A tryptophan, accompanied by tyrosines and phenylalanines, is the most distinctive residue of the site considered here. The target is an SH3 domain-containing protein from Streptomyces, and the binder is a 94-residue minibinder.

Target sequence: MPNTSPRTSPRTLRALTTAFLVAAAALAGPATATAQPELAAQPAVSRAAATGFTEVHVWATDVNVRNGASGAPAETCRAYPSRQNCGVVATLSQTTVTAYCQKQGELISDAGYSSRWWTYVEAPNRYWGWVNNVYITGDEHLAHVDDCTF

Starting binder sequence: NLALEMPIRGLGKPTYKVRVYKTEDGSKWVLEIYDENGKLLFREERKSIEEIKKVFEKEIKKQMGLTEEQAKEPFIEFQIKAVKKNIDEFAAEQ

The predicted pose of the binder on its target:
């Protein structure tokens, strides 16, 4: 005896079905909308939006991510990354982050390592900023991170 | 008609999909922006690729929720520039 009684709430189907039915109604809309199958059947070519992005690992704890306020301070900071030109905007601890590029700035020496190279990285709070390579896993000049063109 | 598709990343790592193609009659260009789950966020038609590029830059910054300061980040500026370059190259191939 097949028992296929619907125990699921009709509200779940109603909410999703209503959203799709509205989209389907828009697809069947009056003056301009006979092209909806084009989106599903249309051939496409994919291209990368940008290159150069990679990941780096910050091995240390409470590592300062540095930048400057929008405008001249940020420009001064990125022209020569340094503790003097760049204030702290975030910290990173033992985490992997997106990196864009690296360039030379102030020599930082810490924990028996030193580097003039600073890497521009994404911070978790939607900021970007500079981290000295001393605190990044790898050599003082990271082989897998592009040099900045600015 | 062939569509160009490109991913682009926001500051909090949301990824958007940008689509550009000609209308079926070839008279206009279409810009579409989708969120990371495939939901359509924006669709506009313009007569020229130059207008599509302008609309793209304005709208993608809005969708990403960027302040004026955040929009000047090199990560954002370079991606926008790369998308515009790809749009120009794609249009020239059509």
């Amino acid at each position: 005896m097949p028992n296929t009684s619907p125990r699921t709430s009709p509200r779940t189907l109603r909410a999703l079905t209503t959203a799709f039915l509205v989209a389907a109604a828009a697809l069947a809309g009056p003056a301009t909308a006979t092209a909806q199958p084009e989106l599903a059947a249309q051939p496409a070519v994919s291209r990368a939006a940008a290159t150069g992005f990679t990941e780096v690992h910050v091995w240390a704890t409470d590592v300062n991510v540095r930048n400057g306020a929008s405008g001249a301070p940020a420009e001064t900071c990125r022209a020569y990354p340094s503790r003097q030109n760049c204030g702290v905007v975030a910290t990173l601890s033992q985490t992997t982050v997106t990196a864009y590029c690296q360039k030379q700035g102030e020599l930082i020496s810490d924990a028996g390592y030193s580097s003039r190279w600073w890497t521009y990285v994404e911070a978790p709070n939607r900021y970007w900023g500079w981290v000295n390579n001393v605190y990044i896993t790898g050599d003082e000049h990271l082989a897998h991170v592009d040099d900045c063109t600015f | 008609n062939l569509a160009l598709e490109m991913p682009i990343r926001g500051l909090g790592k949301p990824t958007y999909k940008v689509r550009v193609y000609k209308t079926e009659d070839g008279s206009k260009w279409v810009l579409e922006i989708y969120d990371e789950n495939g939901k359509l966020l924006f669709r506009e038609e313009r007569k020229s690729i130059e207008e599509i590029k302008k609309v793209f830059e304005k709208e993608i910054k809005k969708q990403m929720g960027l302040t004026e300061e955040q929009a000047k980040e090199p990560f954002i500026e370079f991606q926008i520039k790369a998308v515009k370059k790809n749009i120009d190259e794609f249009a020239a191939e059509q």

Each candidate mutates the parent sequence, meaning the best design so far, and is compared with it. All structures and outcomes are a model's predictions about the interface, and none is a laboratory measurement.

## Candidate 1: E73L

E73L replaces a glutamate in a binder loop with leucine, and predicted affinity decreases. Neither the parent sequence nor this candidate can be placed reliably on the target, so no contact explains the result. The mutation trades a charged, hydrogen-bonding side chain for a hydrophobic one, which generally pays off only if it finds a nonpolar surface to cover.

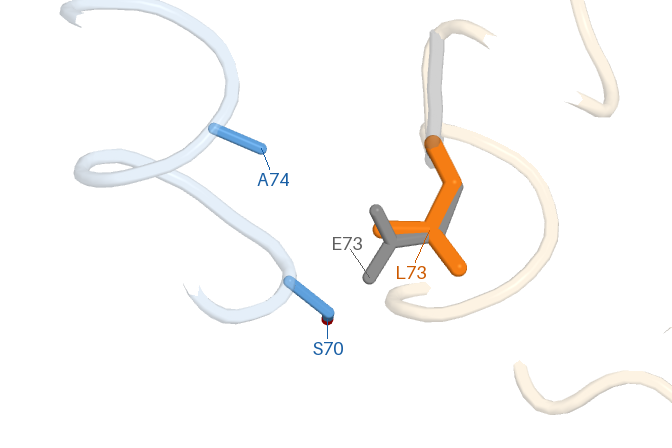
E73L near target S70 and A74, with the old binder laid onto the new pose, the old side chain gray, the new one orange and target residues blue. Each close-up shows one of several predicted models, with close polar atoms joined by dashes; the text follows the consensus of the predictions, so the two can differ.

## Candidate 2: L2I

With L2I, in the loop at the binder's N terminus, predicted affinity is essentially unchanged. Isoleucine has leucine's size and hydrophobic character but branches closer to the backbone. The binding mode remains uncertain, and the parent sequence keeps L2.

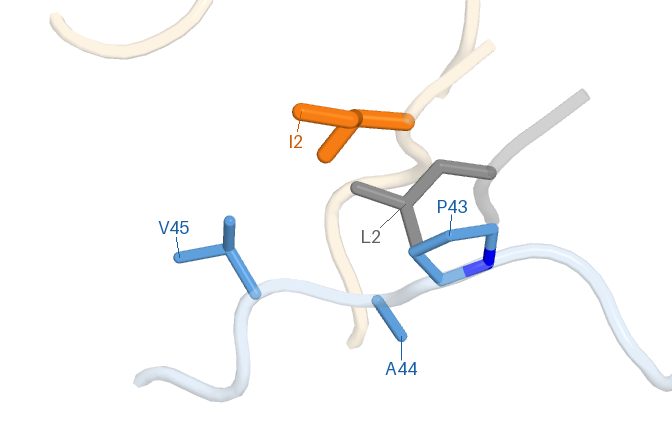
L2I beside target P43, A44 and V45.

## Candidate 3: E73P

Putting proline in the binder loop through E73P decreases predicted affinity. Proline restricts the backbone and removes its amide hydrogen, but there is no dependable pose in which to judge that effect. Since leucine also fares worse here, the loss of glutamate itself may be what matters.

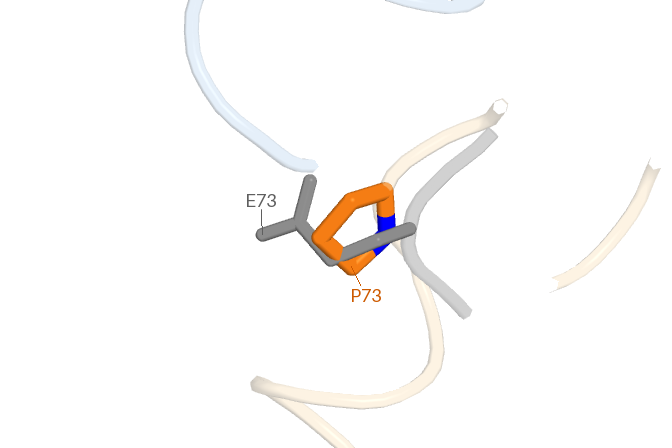
E73P with the old binder laid onto the new pose and no target residue close enough to draw.

## Candidate 4: Y34I

Predicted affinity decreases with Y34I, on the binder's third strand. Isoleucine usually suits strands, yet it lacks tyrosine's ring and hydroxyl. With neither version settling convincingly on the target, the cause remains open.

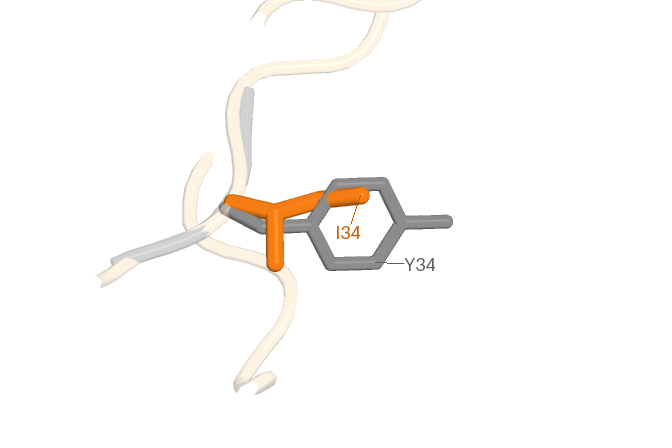
Y34I with the old binder superimposed on the new pose and no target residue within drawing range.

## Candidate 5: R19G

R19G removes a side chain from the binder's second strand, and predicted affinity decreases. There are no trustworthy contacts to compare. Glycine's flexibility tends to destabilize strands, and arginine's charge and hydrogen-bond donors are gone too, so either change could contribute.

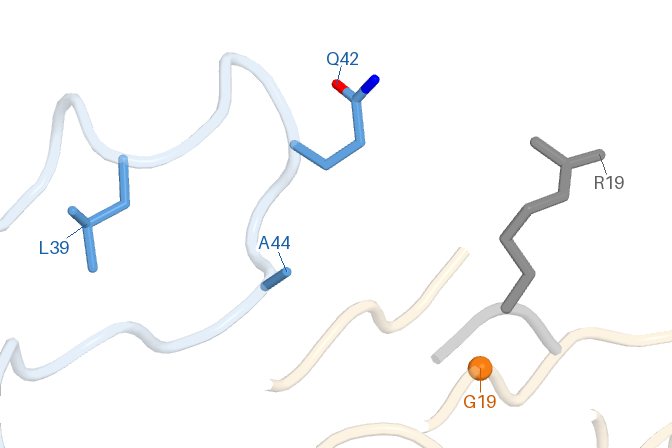
R19G with target L39, Q42 and A44.

## Candidate 6: L2Y

The mutation L2Y brings an aromatic ring to the binder's N-terminal loop and decreases predicted affinity. The pose is still unresolved, leaving no structural explanation for why isoleucine is tolerated here and tyrosine fares worse. The starting design remains the parent sequence.

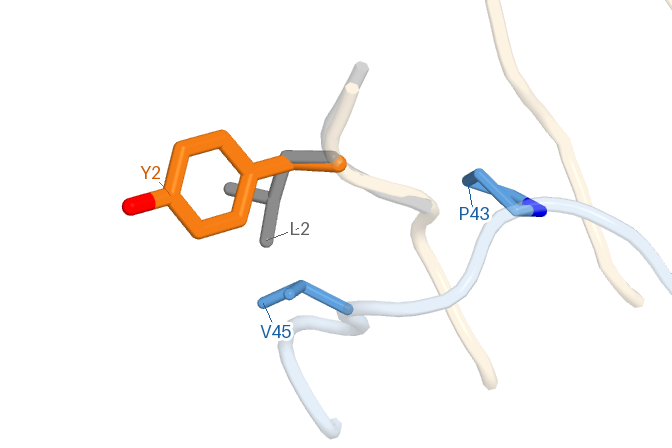
L2Y near target P43 and V45, with the old binder laid onto the new pose.

## Candidate 7: L2E and F78D

This candidate combines L2E in the binder's N-terminal loop with F78D in its third helix, and predicted affinity increases greatly. A well-defined pose now appears. Binder E2 rests against target A44 and V45, while binder D78 lies against target Y100 and forms a hydrogen bond with it.

Both mutations replace hydrophobic side chains with acidic ones. Aspartate can accept a hydrogen bond from a tyrosine hydroxyl far better than phenylalanine can, and glutamate's methylene groups can touch small nonpolar residues while its charge stays in water. Either could help define the pose, but their contributions cannot be separated. Both enter the parent sequence.

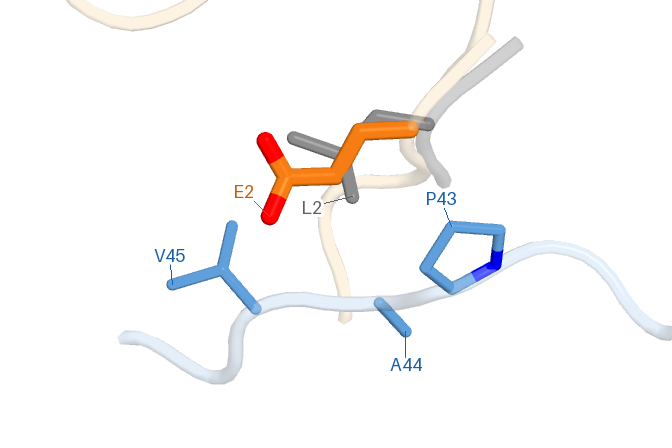
L2E alongside target P43, A44 and V45.

## Candidate 8: Y21N

Y21N, on the binder's second strand, decreases predicted affinity. The tyrosine lies against target Q42, which the shorter asparagine only grazes. Binder N1 also loses its backbone hydrogen bond to that glutamine, and binder E2 leaves target A44 and V45. The ring may therefore help hold this target segment where the binder's N terminus can meet it.

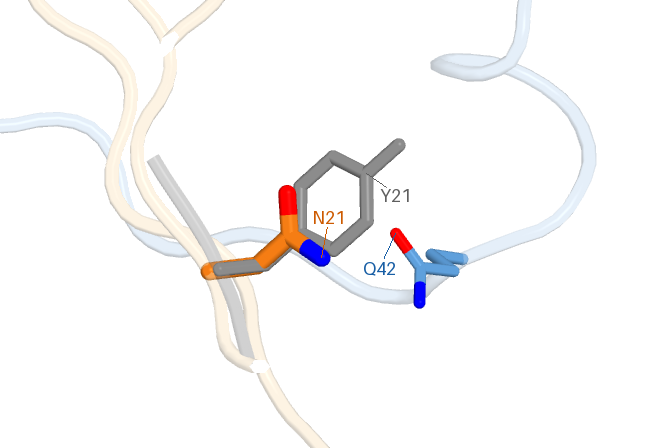
Y21N next to target Q42.

## Candidate 9: M6Y

A large decrease in predicted affinity follows M6Y, on the binder's first strand. Methionine sits against target R47, whereas tyrosine contacts target A49 in a shifted pose. Binder D78 gains contact with target F150 but loses its hydrogen bond to target Y100. Binder E2 and Y21 also part from target A44 and Q42, respectively. The rigid ring probably cannot fit where the flexible methionine does, and the resulting shift disturbs distant contacts.

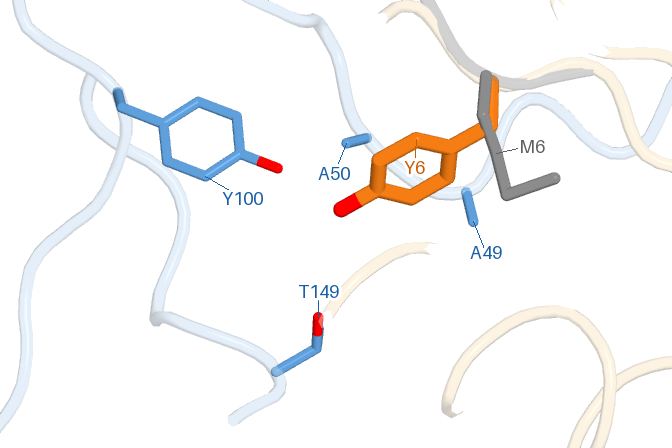
M6Y with target A49, A50, Y100 and T149, the old binder laid onto the new pose.

## Candidate 10: E5Q and M6L

When E5Q and M6L are made together on the binder's first strand, predicted affinity decreases sharply. In the parent sequence, binder E5 touches target A44 and makes backbone-to-backbone hydrogen bonds with target V45 and R47, while binder M6 leans on that same arginine. The candidate no longer has a reliable pose.

Both mutations look conservative, but one removes a charge and the other introduces a branch just where the two proteins pair their strands. Either or both could be responsible.

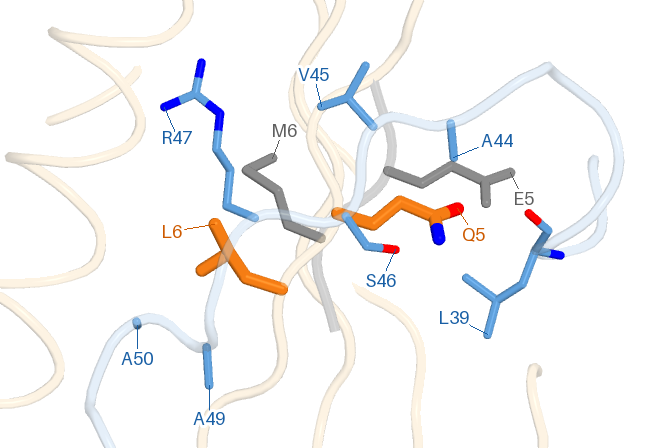
E5Q and M6L near the target stretch that includes A44, V45, S46 and R47.

## Candidate 11: E93Q

E93Q neutralizes a glutamate near the end of the binder's third helix, and predicted affinity decreases steeply. Its salt bridge with target R47 becomes a hydrogen bond. Binder F90 also loses contact with target V45, and a new contact between binder Y34 and target L39 does not compensate. Because glutamine has nearly the same shape as glutamate, the negative charge facing the arginine is the likely missing ingredient.

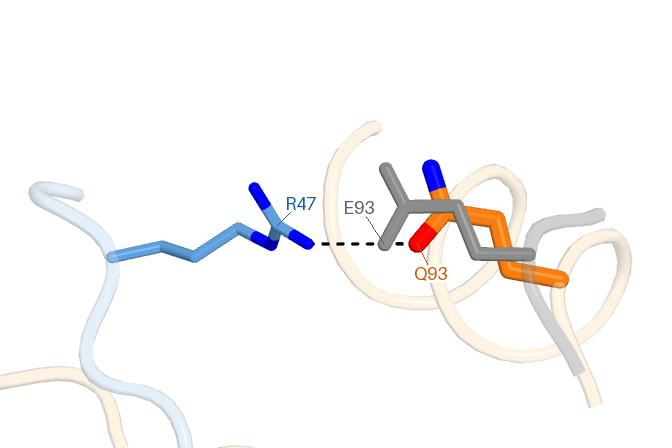
E93Q facing target R47.

## Candidate 12: F75M

Predicted affinity increases with F75M, in the binder's third helix. Methionine contacts the same aromatic cluster as phenylalanine does: target F53, Y100, Y120 and W128. The new interactions arise in a binder loop, where L11 now lies against target W128 and forms a backbone hydrogen bond to it, and binder K13 hydrogen-bonds to target T98.

Methionine's polarizable sulfur suits aromatic rings, and its flexible chain may fit this cluster in a way that lets the loop approach. M75 joins E2 and D78 in the parent sequence.

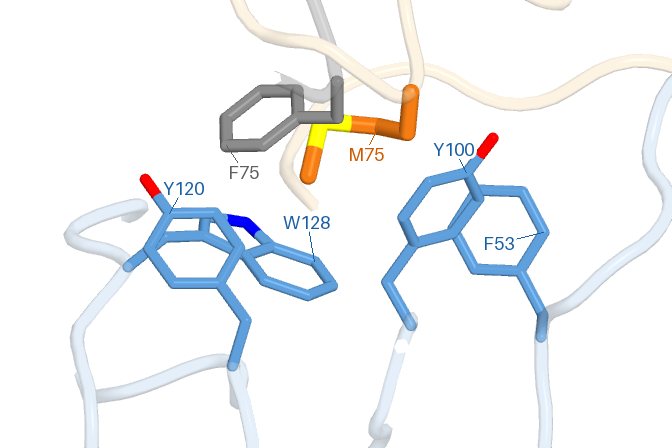
F75M among target F53, Y100, Y120 and W128.

## Candidate 13: E69T

E69T, in the binder's second helix, leaves predicted affinity about level. Threonine touches target S70 just as glutamate does, suggesting that this contact needs neither a long side chain nor a negative charge. The parent sequence retains E69.

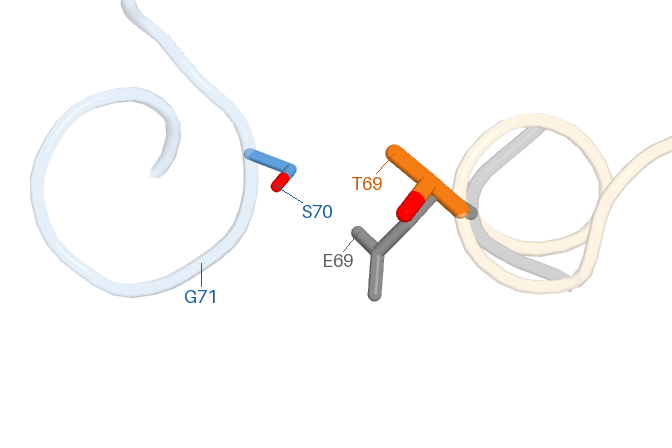
E69T beside target S70 and G71.

## Candidate 14: E2D and E5L

Pairing E2D in the binder's N-terminal loop with E5L on its first strand greatly decreases predicted affinity. The shorter binder D2 still reaches target V45 but no longer touches A44. Binder L5 preserves the contact with target A44 and the backbone hydrogen bonds to target V45 and R47.

Elsewhere, binder A3 and Y21 lose their packing against target Q42, and binder K13 loses its hydrogen bond to target T98. A new salt bridge between binder E89 and target R47 does not offset the decrease. Neither mutation can be blamed alone, but intact backbone pairing is evidently not enough.

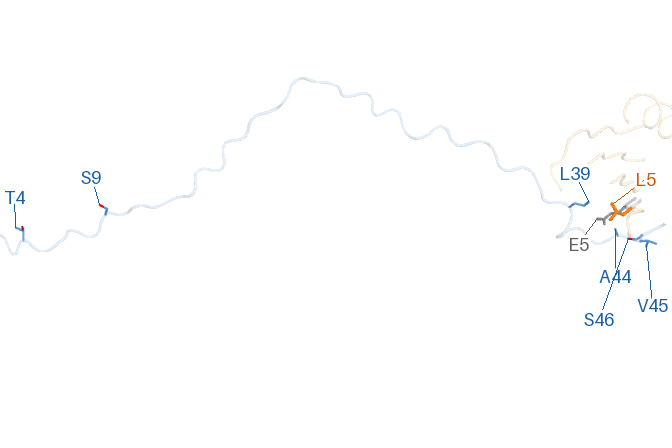
E5L with nearby target residues, including L39, A44, V45 and S46.

## Candidate 15: R19D

R19D reverses a charge on the binder's second strand, and predicted affinity decreases. Arginine hydrogen-bonds to target Q42, while aspartate makes no lasting contact with the target. Binder E2 also loses target A44, although binder R9 gains packing and a hydrogen bond with target T98. Together with the glycine result, this suggests that the position benefits from a long hydrogen-bond donor.

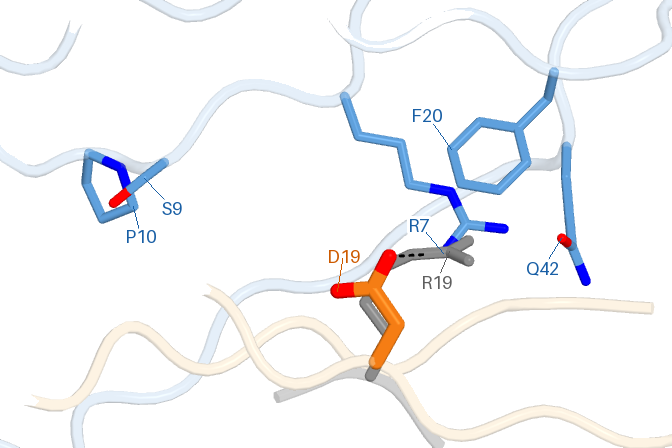
R19D with target R7, S9, P10, F20 and Q42.

## The resulting design

The best design is candidate 12, which carries L2E, F75M and F78D. Its predicted affinity is far higher than that of the starting design, and its interface is modelled with confidence.

Final binder sequence: NEALEMPIRGLGKPTYKVRVYKTEDGSKWVLEIYDENGKLLFREERKSIEEIKKVFEKEIKKQMGLTEEQAKEPMIEDQIKAVKKNIDEFAAEQ

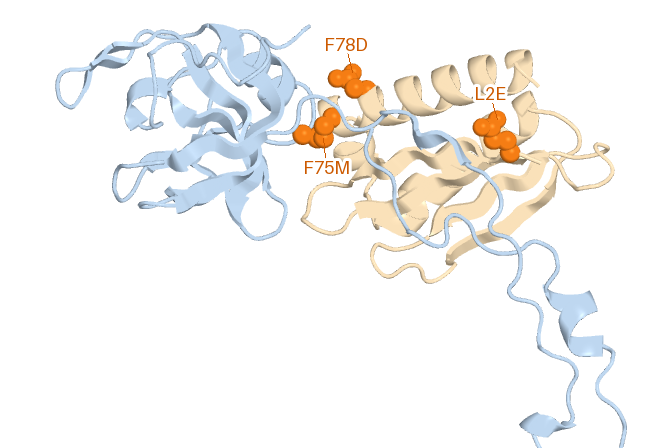
The whole final complex, with the target pale blue, the binder pale orange and the side chains that differ from the start as orange spheres.

## What this target wants from a binder

The predictions favor a binder that engages both a target strand and the aromatic cluster. Along the strand, binder A3 and E5 pair their backbones with target P43, V45 and R47. Target R47 is best served by a flexible methionine at binder position 6 and a negative charge at 93. Target Q42 favors an aromatic ring at binder position 21 and a long hydrogen-bond donor at 19.

At the cluster of target F53, Y100, Y120 and W128, the predictions prefer methionine to phenylalanine at binder position 75. Polar side chains surround this contact: binder D78 and E73 hydrogen-bond to target Y100 and Y120, respectively, while binder R9 and K13 form salt bridges with target E122. The evidence for binder D78 is shared with E2, so the two are best kept together. Binder position 69 accepts either glutamate or threonine.

On the binder, the predictions argue against tyrosine at 2 or 6, neutralizing 93, shortening 19 or 21, isoleucine at 34, and leucine or proline at 73. They also call for care around binder positions 2, 5 and 6, where even mild-looking pairs of mutations sharply decrease predicted affinity.